A tyrosine at the end of a helix stands out on one surface of vacuolar protein sorting-associated protein 28 homolog 1 (VPS28-1) from Arabidopsis thaliana. It belongs to a largely helical site that mixes aromatic and methionine side chains with charged ones. Here an antibody Fv is varied against this target, each round applying its swaps to the best design so far. Structures and outcomes alike come from a prediction model that scores the interface, and none is confirmed by experiment.

Target sequence: MEVKLWNDKREREMYENFAELYAIIKATEKLEKAYIRDLISPSEYETECQKLIVHFKTLSASLKDMVPNIERFAETYKMDCSAAVYRLVTSGVPATVEHRAAASASTSSSASVVAECVQNFITSMDSLKLNMVAVDQVYPLLSDLSASLNKLSILPPDFEGKIKMKEWLLRLSKMGASDELTEQQARQLHFDLESSYNSFMAALPNAGN

Starting Fv: VH: QVQLVQSGAEVKKPGASVKVSCKASGYTFTTYGINWVRQAPGQGLEWMGWISAYEGYTDYAQKVQGRVTMTADTSTSTAYMDLRSLRSDDTAVYYCARDRGWLPYYGMDVWGQGTTVTVSS VL: DIVMTQTPLSLSVTPGQPASISCKSSQSLLHRDGKTYLYWYLQKPGQPPQLLIYEVSNRFSGVPDRFSGSGSGTDFTLKISRVEAEDVGIYYCMQSIKLPLTFGQGTKVEIK

This is the structural model for those sequences.
Amino acid sequence: MEVKLWNDKREREMYENFAELYAIIKATEKLEKAYIRDLISPSEYETECQKLIVHFKTLSASLKDMVPNIERFAETYKMDCSAAVYRLVTSGVPATVEHRAAASASTSSSASVVAECVQNFITSMDSLKLNMVAVDQVYPLLSDLSASLNKLSILPPDFEGKIKMKEWLLRLSKMGASDELTEQQARQLHFDLESSYNSFMAALPNAGN
Amino acid sequence: QVQLVQSGAEVKKPGASVKVSCKASGYTFTTYGINWVRQAPGQGLEWMGWISAYEGYTDYAQKVQGRVTMTADTSTSTAYMDLRSLRSDDTAVYYCARDRGWLPYYGMDVWGQGTTVTVSS
Amino acid sequence: DIVMTQTPLSLSVTPGQPASISCKSSQSLLHRDGKTYLYWYLQKPGQPPQLLIYEVSNRFSGVPDRFSGSGSGTDFTLKISRVEAEDVGIYYCMQSIKLPLTFGQGTKVEIK
């Protein structure tokens, strides 16, 4: 029998979110240690780390009023999770992505643009999974993604992601703001985002390290 | 309206224990942390510890570590501070105070009226 | 533990005149998040403390605009532009950059 620690739905959701925040920070710390010790492949690490980062951002946004500073949360609970806090709060990208950007960092602005692109890809895909399919929800996400891809000069002008996102933005611009993507359109957009993200990651310098 | 109402004054002998209650009203009890602060006669403020009303996690000042237990009862919206092995230098007014967040870092915006604890032989 | 040192410990002010209280910390109160964790409280006679200023310079709800806070790093100041009779009491600074939370010794403000 579970002991009830809350009095209404909002209190229960808050407890669940706090417990989940703790779990994400701990899971990220273990993942970082596994990567440093070569216990997980760089590609598997990167996929799992990005899932944790995106989930963390959604969760920390929902807890913003009560936990405005994640470092203070970790300090208070004595989590000893400095690698996770760096990854989730300071860096915002997997170590593999950060290392590739640093290796090409004879132009330090490239590292920040790569991070922006990754963030925009993941935010767009996760928003679709959360059934955010209205034009006024989707258009800003794809606009931000397209803009970030255009900043990154190492991508060819015919890069799949640039072309596909421009086509989607054109389609959306002909729709009303409250119109929704059909289920078929949402599945196709999700597929296009995922395909473009994989191609983006493969196009980055030193992708295998 | 947000308020914290504490239990009444206590007179104790050295070696006894005291349990001060702090009943919250006017807000969602589990969303804010509770600090305990004491003030000896004619002296300044001394932080004793904090409790997360959400899951009961605590952090205590070193001076009282091992002698204090802070608890929260979410069903009654009441925080408690139990101080054991009382000494004469524990004579003070004890305050509960709500933090502006549930971590103890954001300032104490609501204070109880204080509970006078007198420890004398 | 971070030591908070207030000066002066006592201040006697003619009504309508300004008052200034200094608070110095033994360590920087600036956190990596860009916030400075310094707070001011007023304890009026026979009352519990009340929050005046949070995060160096932000007036808490209901606090008159004659109160202002300033400072950075380790040096902080609370100013009262025109002291009124209702401002009598003991003023405390507090840090929350690290646990345990620590207070200054207090500054007693009186009216001449």
């Amino acid at each position: 029998m579970e002991v009830k620690l809350w009095n209404d739905k909002r209190e229960r959701e808050m407890y669940e979110n706090f417990a989940e925040l703790y779990a994400i920070i701990k899971a990220t710390e273990k993942l970082e240690k596994a990567y440093i010790r070569d216990l997980i492949s760089p590609s598997e690490y990167e996929t799992e780390c990005q899932k944790l980062i995106v989930h963390f951002k959604t969760l920390s946004a929902s807890l913003k009023d009560m936990v405005p500073n994640i470092e203070r949360f970790a300090e208070t609970y004595k989590m000893d999770c400095s690698a996770a806090v760096y990854r989730l709060v300071t860096s915002g990208v997997p170590a593999t992505v950060e290392h590739r950007a640093a290796a090409s960092a004879s132009t330090s602005s490239s590292a920040s643009v790569v991070a922006e692109c990754v963030q925009n890809f993941i935010t767009s895909m996760d928003s679709l999974k959360l059934n955010m399919v209205a034009v006024d929800q989707v258009y800003p996400l794809l606009s931000d993604l397209s803009a970030s891809l255009n900043k990154l000069s190492i991508l060819p002008p015919d890069f799949e992601g640039k072309i596909k996102m421009k086509e989607w933005l054109l389609r959306l611009s002909k729709m009303g703001a409250s119109d929704e993507l059909t289920e078929q359109q949402a599945r196709q957009l999700h597929f296009d985002l995922e395909s473009s993200y994989n191609s983006f990651m493969a196009a980055l310098p030193n992708a295998g390290n | 309206q947000v308020q914290l109402v504490q239990s009444g004054a206590e007179v104790k002998k050295p070696g006894a224990s005291v349990k001060v209650s702090c009943k919250a009203s006017g807000y969602t009890f589990t969303t804010y942390g509770i600090n305990w602060v004491r003030q000896a006669p004619g002296q300044g403020l001394e932080w004793m510890g904090w409790i997360s009303a959400y899951e009961g996690y605590t952090d205590y000042a070193q001076k009282v570590q091992g002698r204090v237990t802070m608890t929260a009862d979410t069903s009654t919206s009441t925080a408690y501070m139990d101080l054991r092995s009382l000494r004469s230098d524990d004579t003070a007014v004890y305050y509960c105070a709500r933090d502006r967040g549930w971590l103890p870092y954001y300032g104490m915006d609501v204070w109880g009226q204080g509970t006078t604890v007198t420890v004398s032989s | 533990d971070i030591v908070m040192t207030q000066t002066p410990l006592s201040l006697s002010v003619t009504p309508g005149q300004p008052a200034s209280i200094s608070c110095k910390s033994s360590q920087s109160l600036l956190h990596r998040d860009g916030k400075t964790y310094l707070y001011w409280y007023l304890q009026k006679p026979g009352q519990p403390p009340q929050l005046l200023i949070y995060e160096v310079s932000n007036r808490f709800s209901g606090v008159p605009d004659r109160f202002s806070g300033s400072g950075s790093g380790t040096d902080f100041t609370l100013k009262i532009s025109r002291v009124e009779a209702e401002d009598v009491g003991i003023y405390y600074c507090m840090q929350s950059i690290k646990l345990p939370l620590t207070f200054g010794q207090g500054t007693k403000v009186e009216i001449k």

Numbering is sequential along each chain. Binder residues are marked VH or VL, and unmarked residues belong to the target.

## Round 1: CDR-H1 and CDR-L1

VH Thr31→Leu + VL Arg32→Ser comes out behind the starting design in the prediction. The swaps add a hydrophobic side chain and remove a positive charge, but neither Fv is placed reliably on the target, so contacts cannot explain the loss.

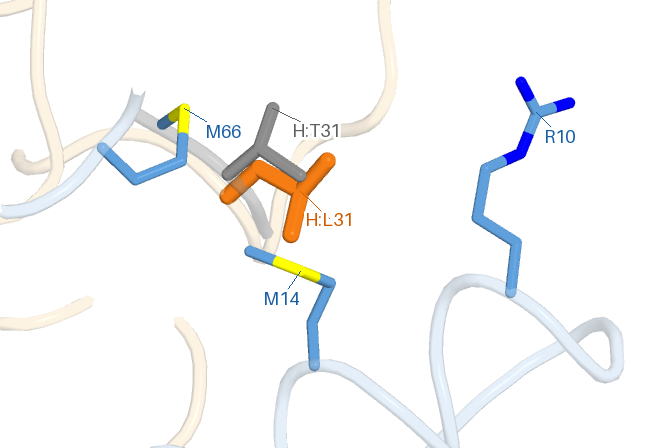
VH Thr31→Leu is shown with the old side chain in gray, the new one in orange, and target Arg10, Met14 and Met66 in blue. Only one of the repeated predictions is pictured each time, with dashes for its possible hydrogen bonds; the discussion ignores those that don't recur across predictions.

## Round 2: Three smaller side chains

VH Glu55→Asn + VH Trp102→Phe + VL Arg32→Ser leaves predicted affinity about the same. With these residues trimmed in CDR-H2, CDR-H3 and CDR-L1, the binding mode remains uncertain, and the starting design is retained.

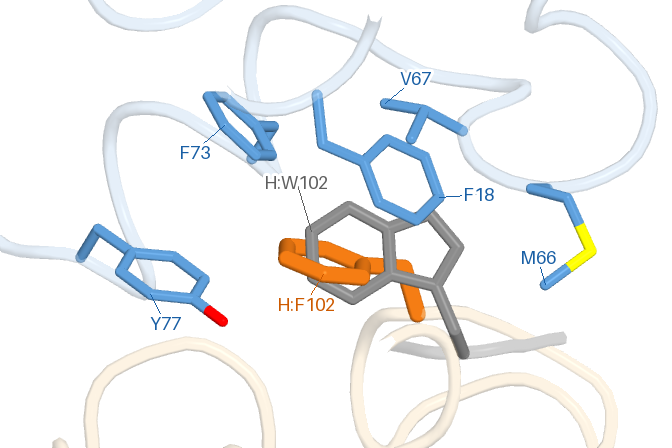
VH Trp102→Phe appears with Phe18, Met66, Phe73 and Tyr77.

## Round 3: CDR-H1 and CDR-H3

With VH Thr31→Arg + VH Trp102→Phe, the Fv is more likely to bind, by the model. A credible pose emerges, in which VH Arg31 lies against Met66 and VH Phe102 meets Phe18 and Met66. A phenyl ring and the aliphatic stem of arginine both plausibly suit this nonpolar patch, though their contributions cannot be separated. Both are carried forward.

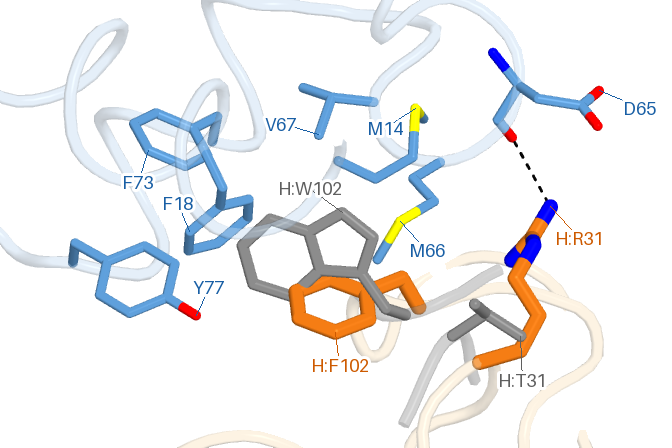
VH Thr31→Arg + VH Trp102→Phe is drawn with Met14, Phe18, Asp65, Met66 and Tyr77.

## Round 4: Glutamine at VH 55

VH Glu55→Gln + VL Arg32→Ser is roughly level with the best design so far by the score. Glutamine, like glutamate, rests against Tyr77 and hydrogen-bonds to it, suggesting that the charge is dispensable. The salt bridge from VL Arg32 to Glu71 becomes a hydrogen bond from serine, and VL His31 loses its packing against Glu71. Neither swap is kept.

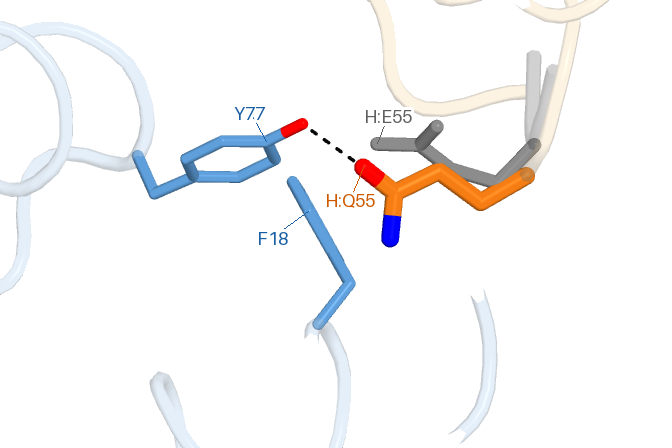
VH Glu55→Gln is shown beside Phe18 and Tyr77.

## Round 5: Asparagine at VH 55

For VH Glu55→Asn + VL Arg32→Ser, predicted affinity decreases, and the pair is dropped. The VL swap behaves as before, so the difference from round 4 is a single methylene at VH 55. Asparagine still hydrogen-bonds to Tyr77 but no longer lies against it, probably because it is too short to do both.

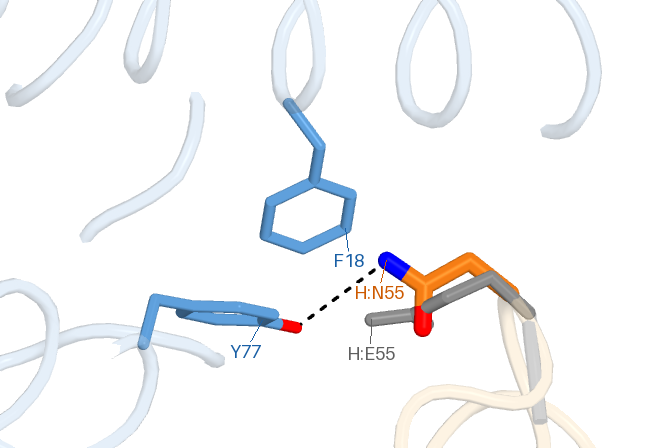
VH Glu55→Asn is shown beside Phe18 and Tyr77.

## Round 6: Proline in CDR-L3

VL Ile97→Pro is far inferior by the score and is discarded. The isoleucine's backbone hydrogen-bonds to Arg72, whereas the proline variant cannot be positioned with confidence. Proline lacks an amide hydrogen and restricts backbone geometry, so it may disturb the loop shape that this bond requires.

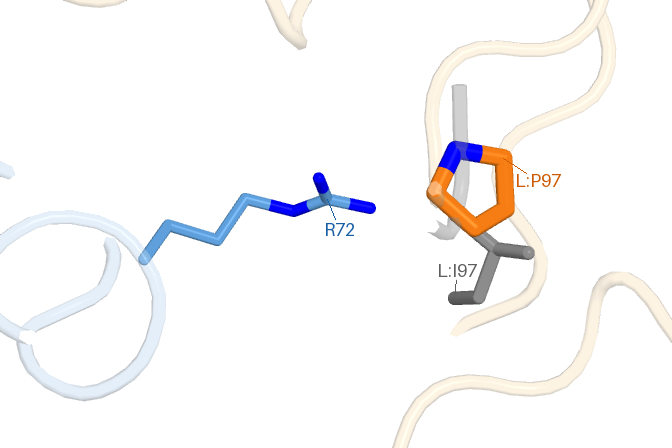
VL Ile97→Pro appears with Arg72.

## Round 7: CDR-H2 and CDR-H3

VH Tyr54→Leu + VH Gly101→Asn comes out far ahead in the prediction. Where the tyrosine packed only against Tyr15, the leucine meets Trp6, Met14, Tyr15 and Phe18, and its compact, branched shape may fit this hydrophobic cluster better. The asparagine hydrogen-bonds to the backbone of Asp65, where glycine made no lasting contact. Either or both could account for the gain, and both join the best design so far.

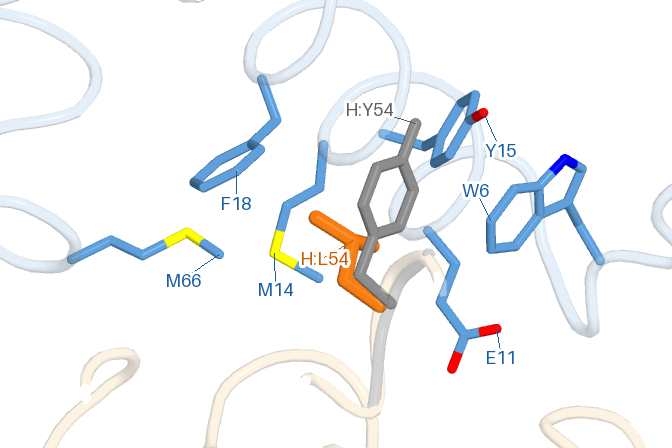
VH Tyr54→Leu is drawn with Trp6, Met14, Tyr15 and Phe18, the old binder superimposed on the new pose.

## Round 8: Tyrosine at VH 55

VH Glu55→Tyr + VH Asn101→Gly + VL Arg32→Ser makes the Fv much less likely to bind, by the model. The tyrosine keeps glutamate's packing against Tyr15 and Tyr77 and adds Phe18, but trades the hydrogen bond to Tyr77 for bonds to the backbone of Tyr15 and Ala19. VH Ser52 now bonds to Tyr77, and VH Pro104 replaces VH Tyr105 in packing against Thr76.

Meanwhile, VH 101 and VH Arg31 both lose their bonds to the Asp65 backbone, the Glu71 salt bridge gives way to a hydrogen bond, and VL His31 releases Glu75. The new contacts apparently fail to compensate, and the swaps are set aside.

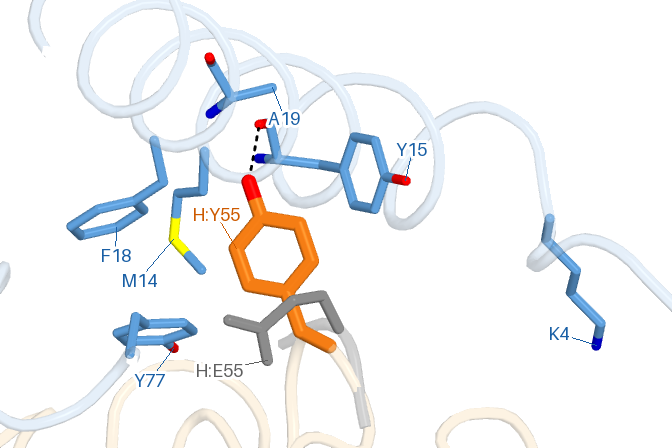
VH Glu55→Tyr appears with Tyr15, Phe18, Ala19 and Tyr77.

## Round 9: Arginine at VH 30

With VH Thr30→Arg, predicted affinity increases slightly, and the swap is kept. Threonine at this CDR-H1 position only grazes Glu11, Met14 and Met66, while arginine lies along Glu11 and forms a salt bridge with it. Elsewhere, VH Tyr106 gains packing against Pro68 and VL Asp33 against Asn69, but VH Tyr105 loses its packing against Thr76 and VL His31 its bond to Glu75. These exchanges may explain why the benefit is small.

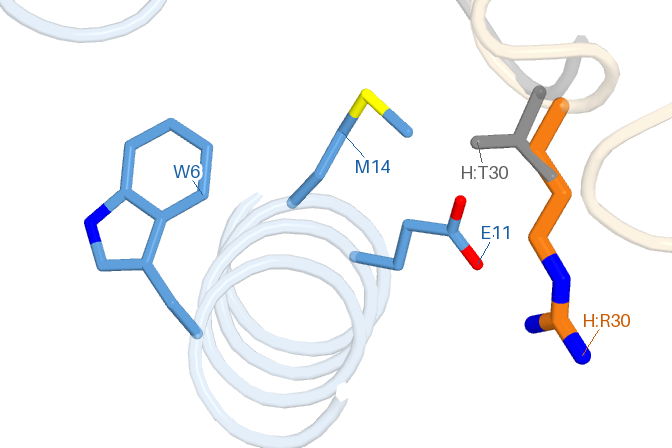
VH Thr30→Arg is shown with Trp6, Glu11 and Met14.

## Round 10: Lysine at VH 56

VH Gly56→Lys + VH Asn101→Gly + VL Arg32→Ser is inferior by the score and is not adopted. The CDR-H2 lysine merely brushes Lys4, Leu5 and Glu11, adding little over a glycine with no stable contact. Both bonds to the Asp65 backbone disappear, as do the Glu71 salt bridge and the Pro68 contact. VH Arg30 also loses its bridge to Glu11 and moves near Met14 and Arg10, where like charges may repel.

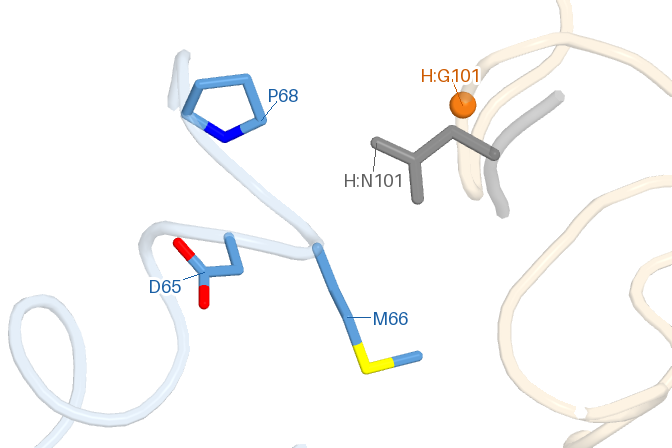
VH Asn101→Gly is drawn with Asp65, Met66 and Pro68.

## Round 11: Lysine at VL 31

VL His31→Lys comes out behind in the prediction, so histidine stays. Both side chains rest against Arg72, but lysine brings a positive charge close to that arginine while forming a salt bridge with Glu75. Repulsion may outweigh the new pairing. Packing against Pro68 and Asn69 is also lost, although contacts are gained at Trp6, Thr76 and Thr90.

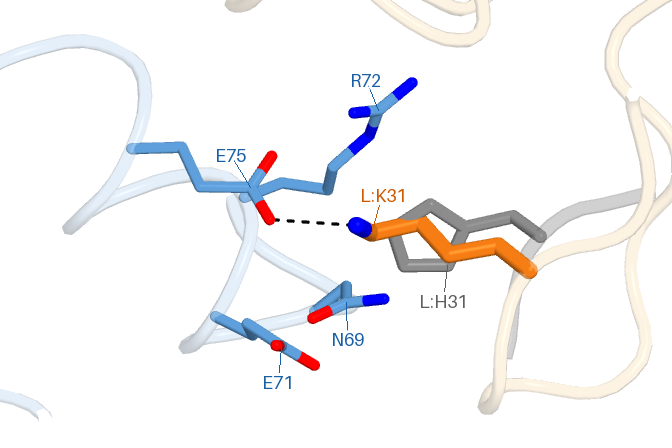
VL His31→Lys appears with Asn69, Glu71, Arg72 and Glu75.

## Round 12: Redistributing aromatic rings

For VH Ser52→Tyr + VH Tyr57→Ser + VH Phe102→Met, predicted affinity decreases sharply, and none is kept. Beforehand, VH Ser52 skims Tyr77, VH Tyr57 leans on it, and VH Phe102 sits among Phe18, Met66 and Tyr77. Afterwards, no dependable pose remains. Removing two rings and adding bulk nearby may spoil the fit around Tyr77, but no single swap can be blamed.

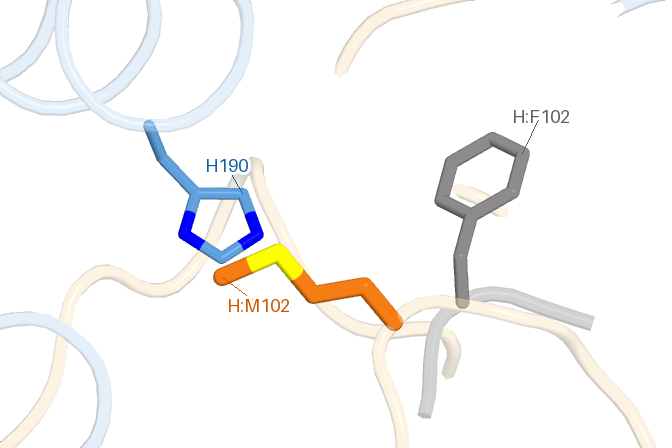
VH Phe102→Met is shown with His190, the old binder overlaid on the new pose.

## Round 13: Threonine at VH 31

VH Arg31→Thr + VH Asn101→Gly + VL Arg32→Ser is less likely to bind, by the model, and is dropped. Threonine preserves the Met66 contact and adds Met14, but neither VH position now bonds to Asp65. VL Ser32 replaces the salt bridge with a hydrogen bond to Glu71, and its backbone bonds to Lys166. VH Arg30 again loses its Glu11 bridge and approaches Arg10, while packing against Pro68 and Asn69 lapses, so the cost is probably shared.

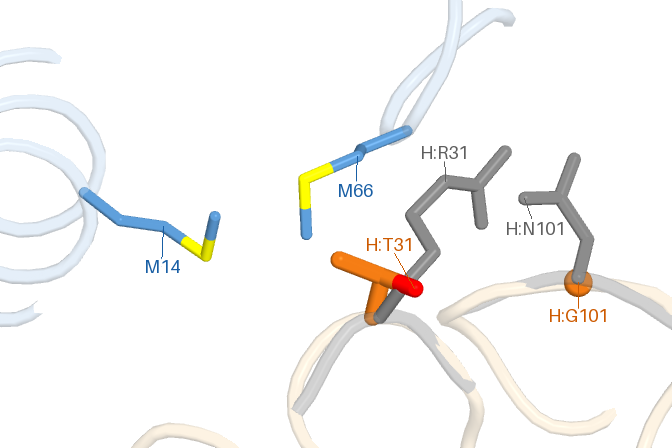
VH Arg31→Thr + VH Asn101→Gly is drawn with Met14 and Met66, the old binder superimposed on the new pose.

## Round 14: CDR-H3 and CDR-L1

VH Asn101→Gly + VL Arg32→Ser is inferior by the score and is not retained. The asparagine's bond to Asp65 goes, the Glu71 salt bridge becomes a hydrogen bond, and packing against Pro68 and Asn69 is lost. Because VL Ser32 was tolerated in round 4, the glycine is the likelier cause, although that background differed. This pair suffices for a loss, so rounds 8, 10 and 13 cannot be attributed to their third swaps alone.

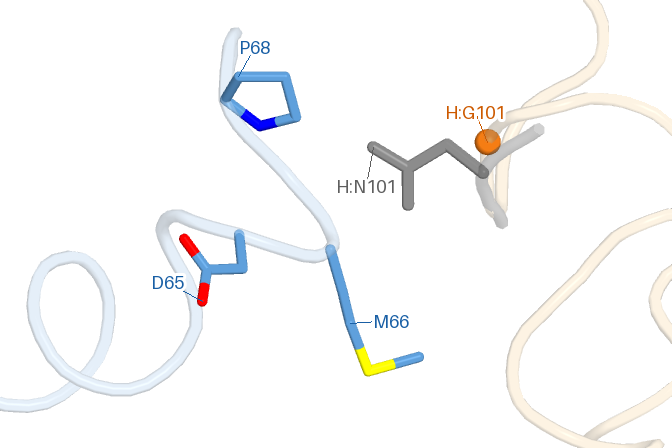
VH Asn101→Gly appears with Asp65, Met66 and Pro68.

## The resulting interface

The best design overall is that of round 9, which comes out far ahead of the start in the prediction, with a moderately confident interface. It carries VH Thr30→Arg + VH Thr31→Arg + VH Tyr54→Leu + VH Gly101→Asn + VH Trp102→Phe.

Final Fv: VH: QVQLVQSGAEVKKPGASVKVSCKASGYTFRRYGINWVRQAPGQGLEWMGWISALEGYTDYAQKVQGRVTMTADTSTSTAYMDLRSLRSDDTAVYYCARDRNFLPYYGMDVWGQGTTVTVSS VL: DIVMTQTPLSLSVTPGQPASISCKSSQSLLHRDGKTYLYWYLQKPGQPPQLLIYEVSNRFSGVPDRFSGSGSGTDFTLKISRVEAEDVGIYYCMQSIKLPLTFGQGTKVEIK

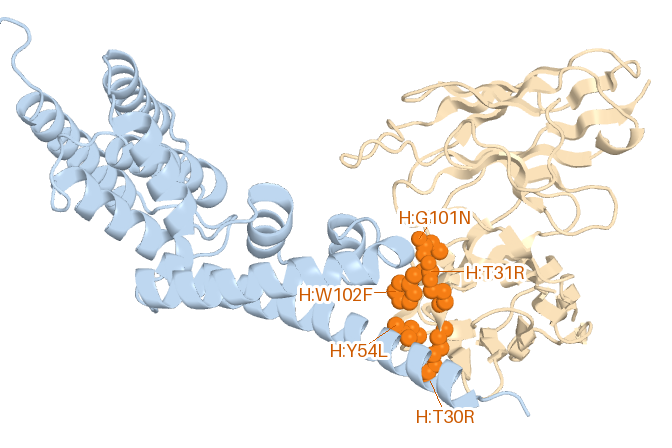
The final complex shows the target in pale blue, the binder in pale orange, and the side chains that differ from the start as orange spheres.

The predictions favor a hydrophobic center, with leucine at VH 54 against Met14, Tyr15 and Phe18, and phenylalanine at VH 102 against Phe18, Met66 and Tyr77. Tyr77 also takes VH Tyr57 and a polar side chain of glutamate or glutamine length at VH 55. VH Trp50, VH Leu103 and VH Tyr105 cover the stretch from Arg72 to Thr76.

Around this center, they favor hydrogen bonds from VH Arg31 and VH Asn101 to the Asp65 backbone, and from the backbone of VL Ser96 and VL Ile97 to Arg72. Opposite charges pair VH Arg30 with Glu11, VH Asp59 with Lys78, and VL Arg32 with Glu71, though the last appears replaceable. The model disfavors proline at VL 97, lysine beside Arg72 and the shorter asparagine at VH 55. On the less direct evidence of combined swaps, it also disfavors glycine at VH 101, tyrosine at VH 55, and rearranging the aromatic residues around Tyr77.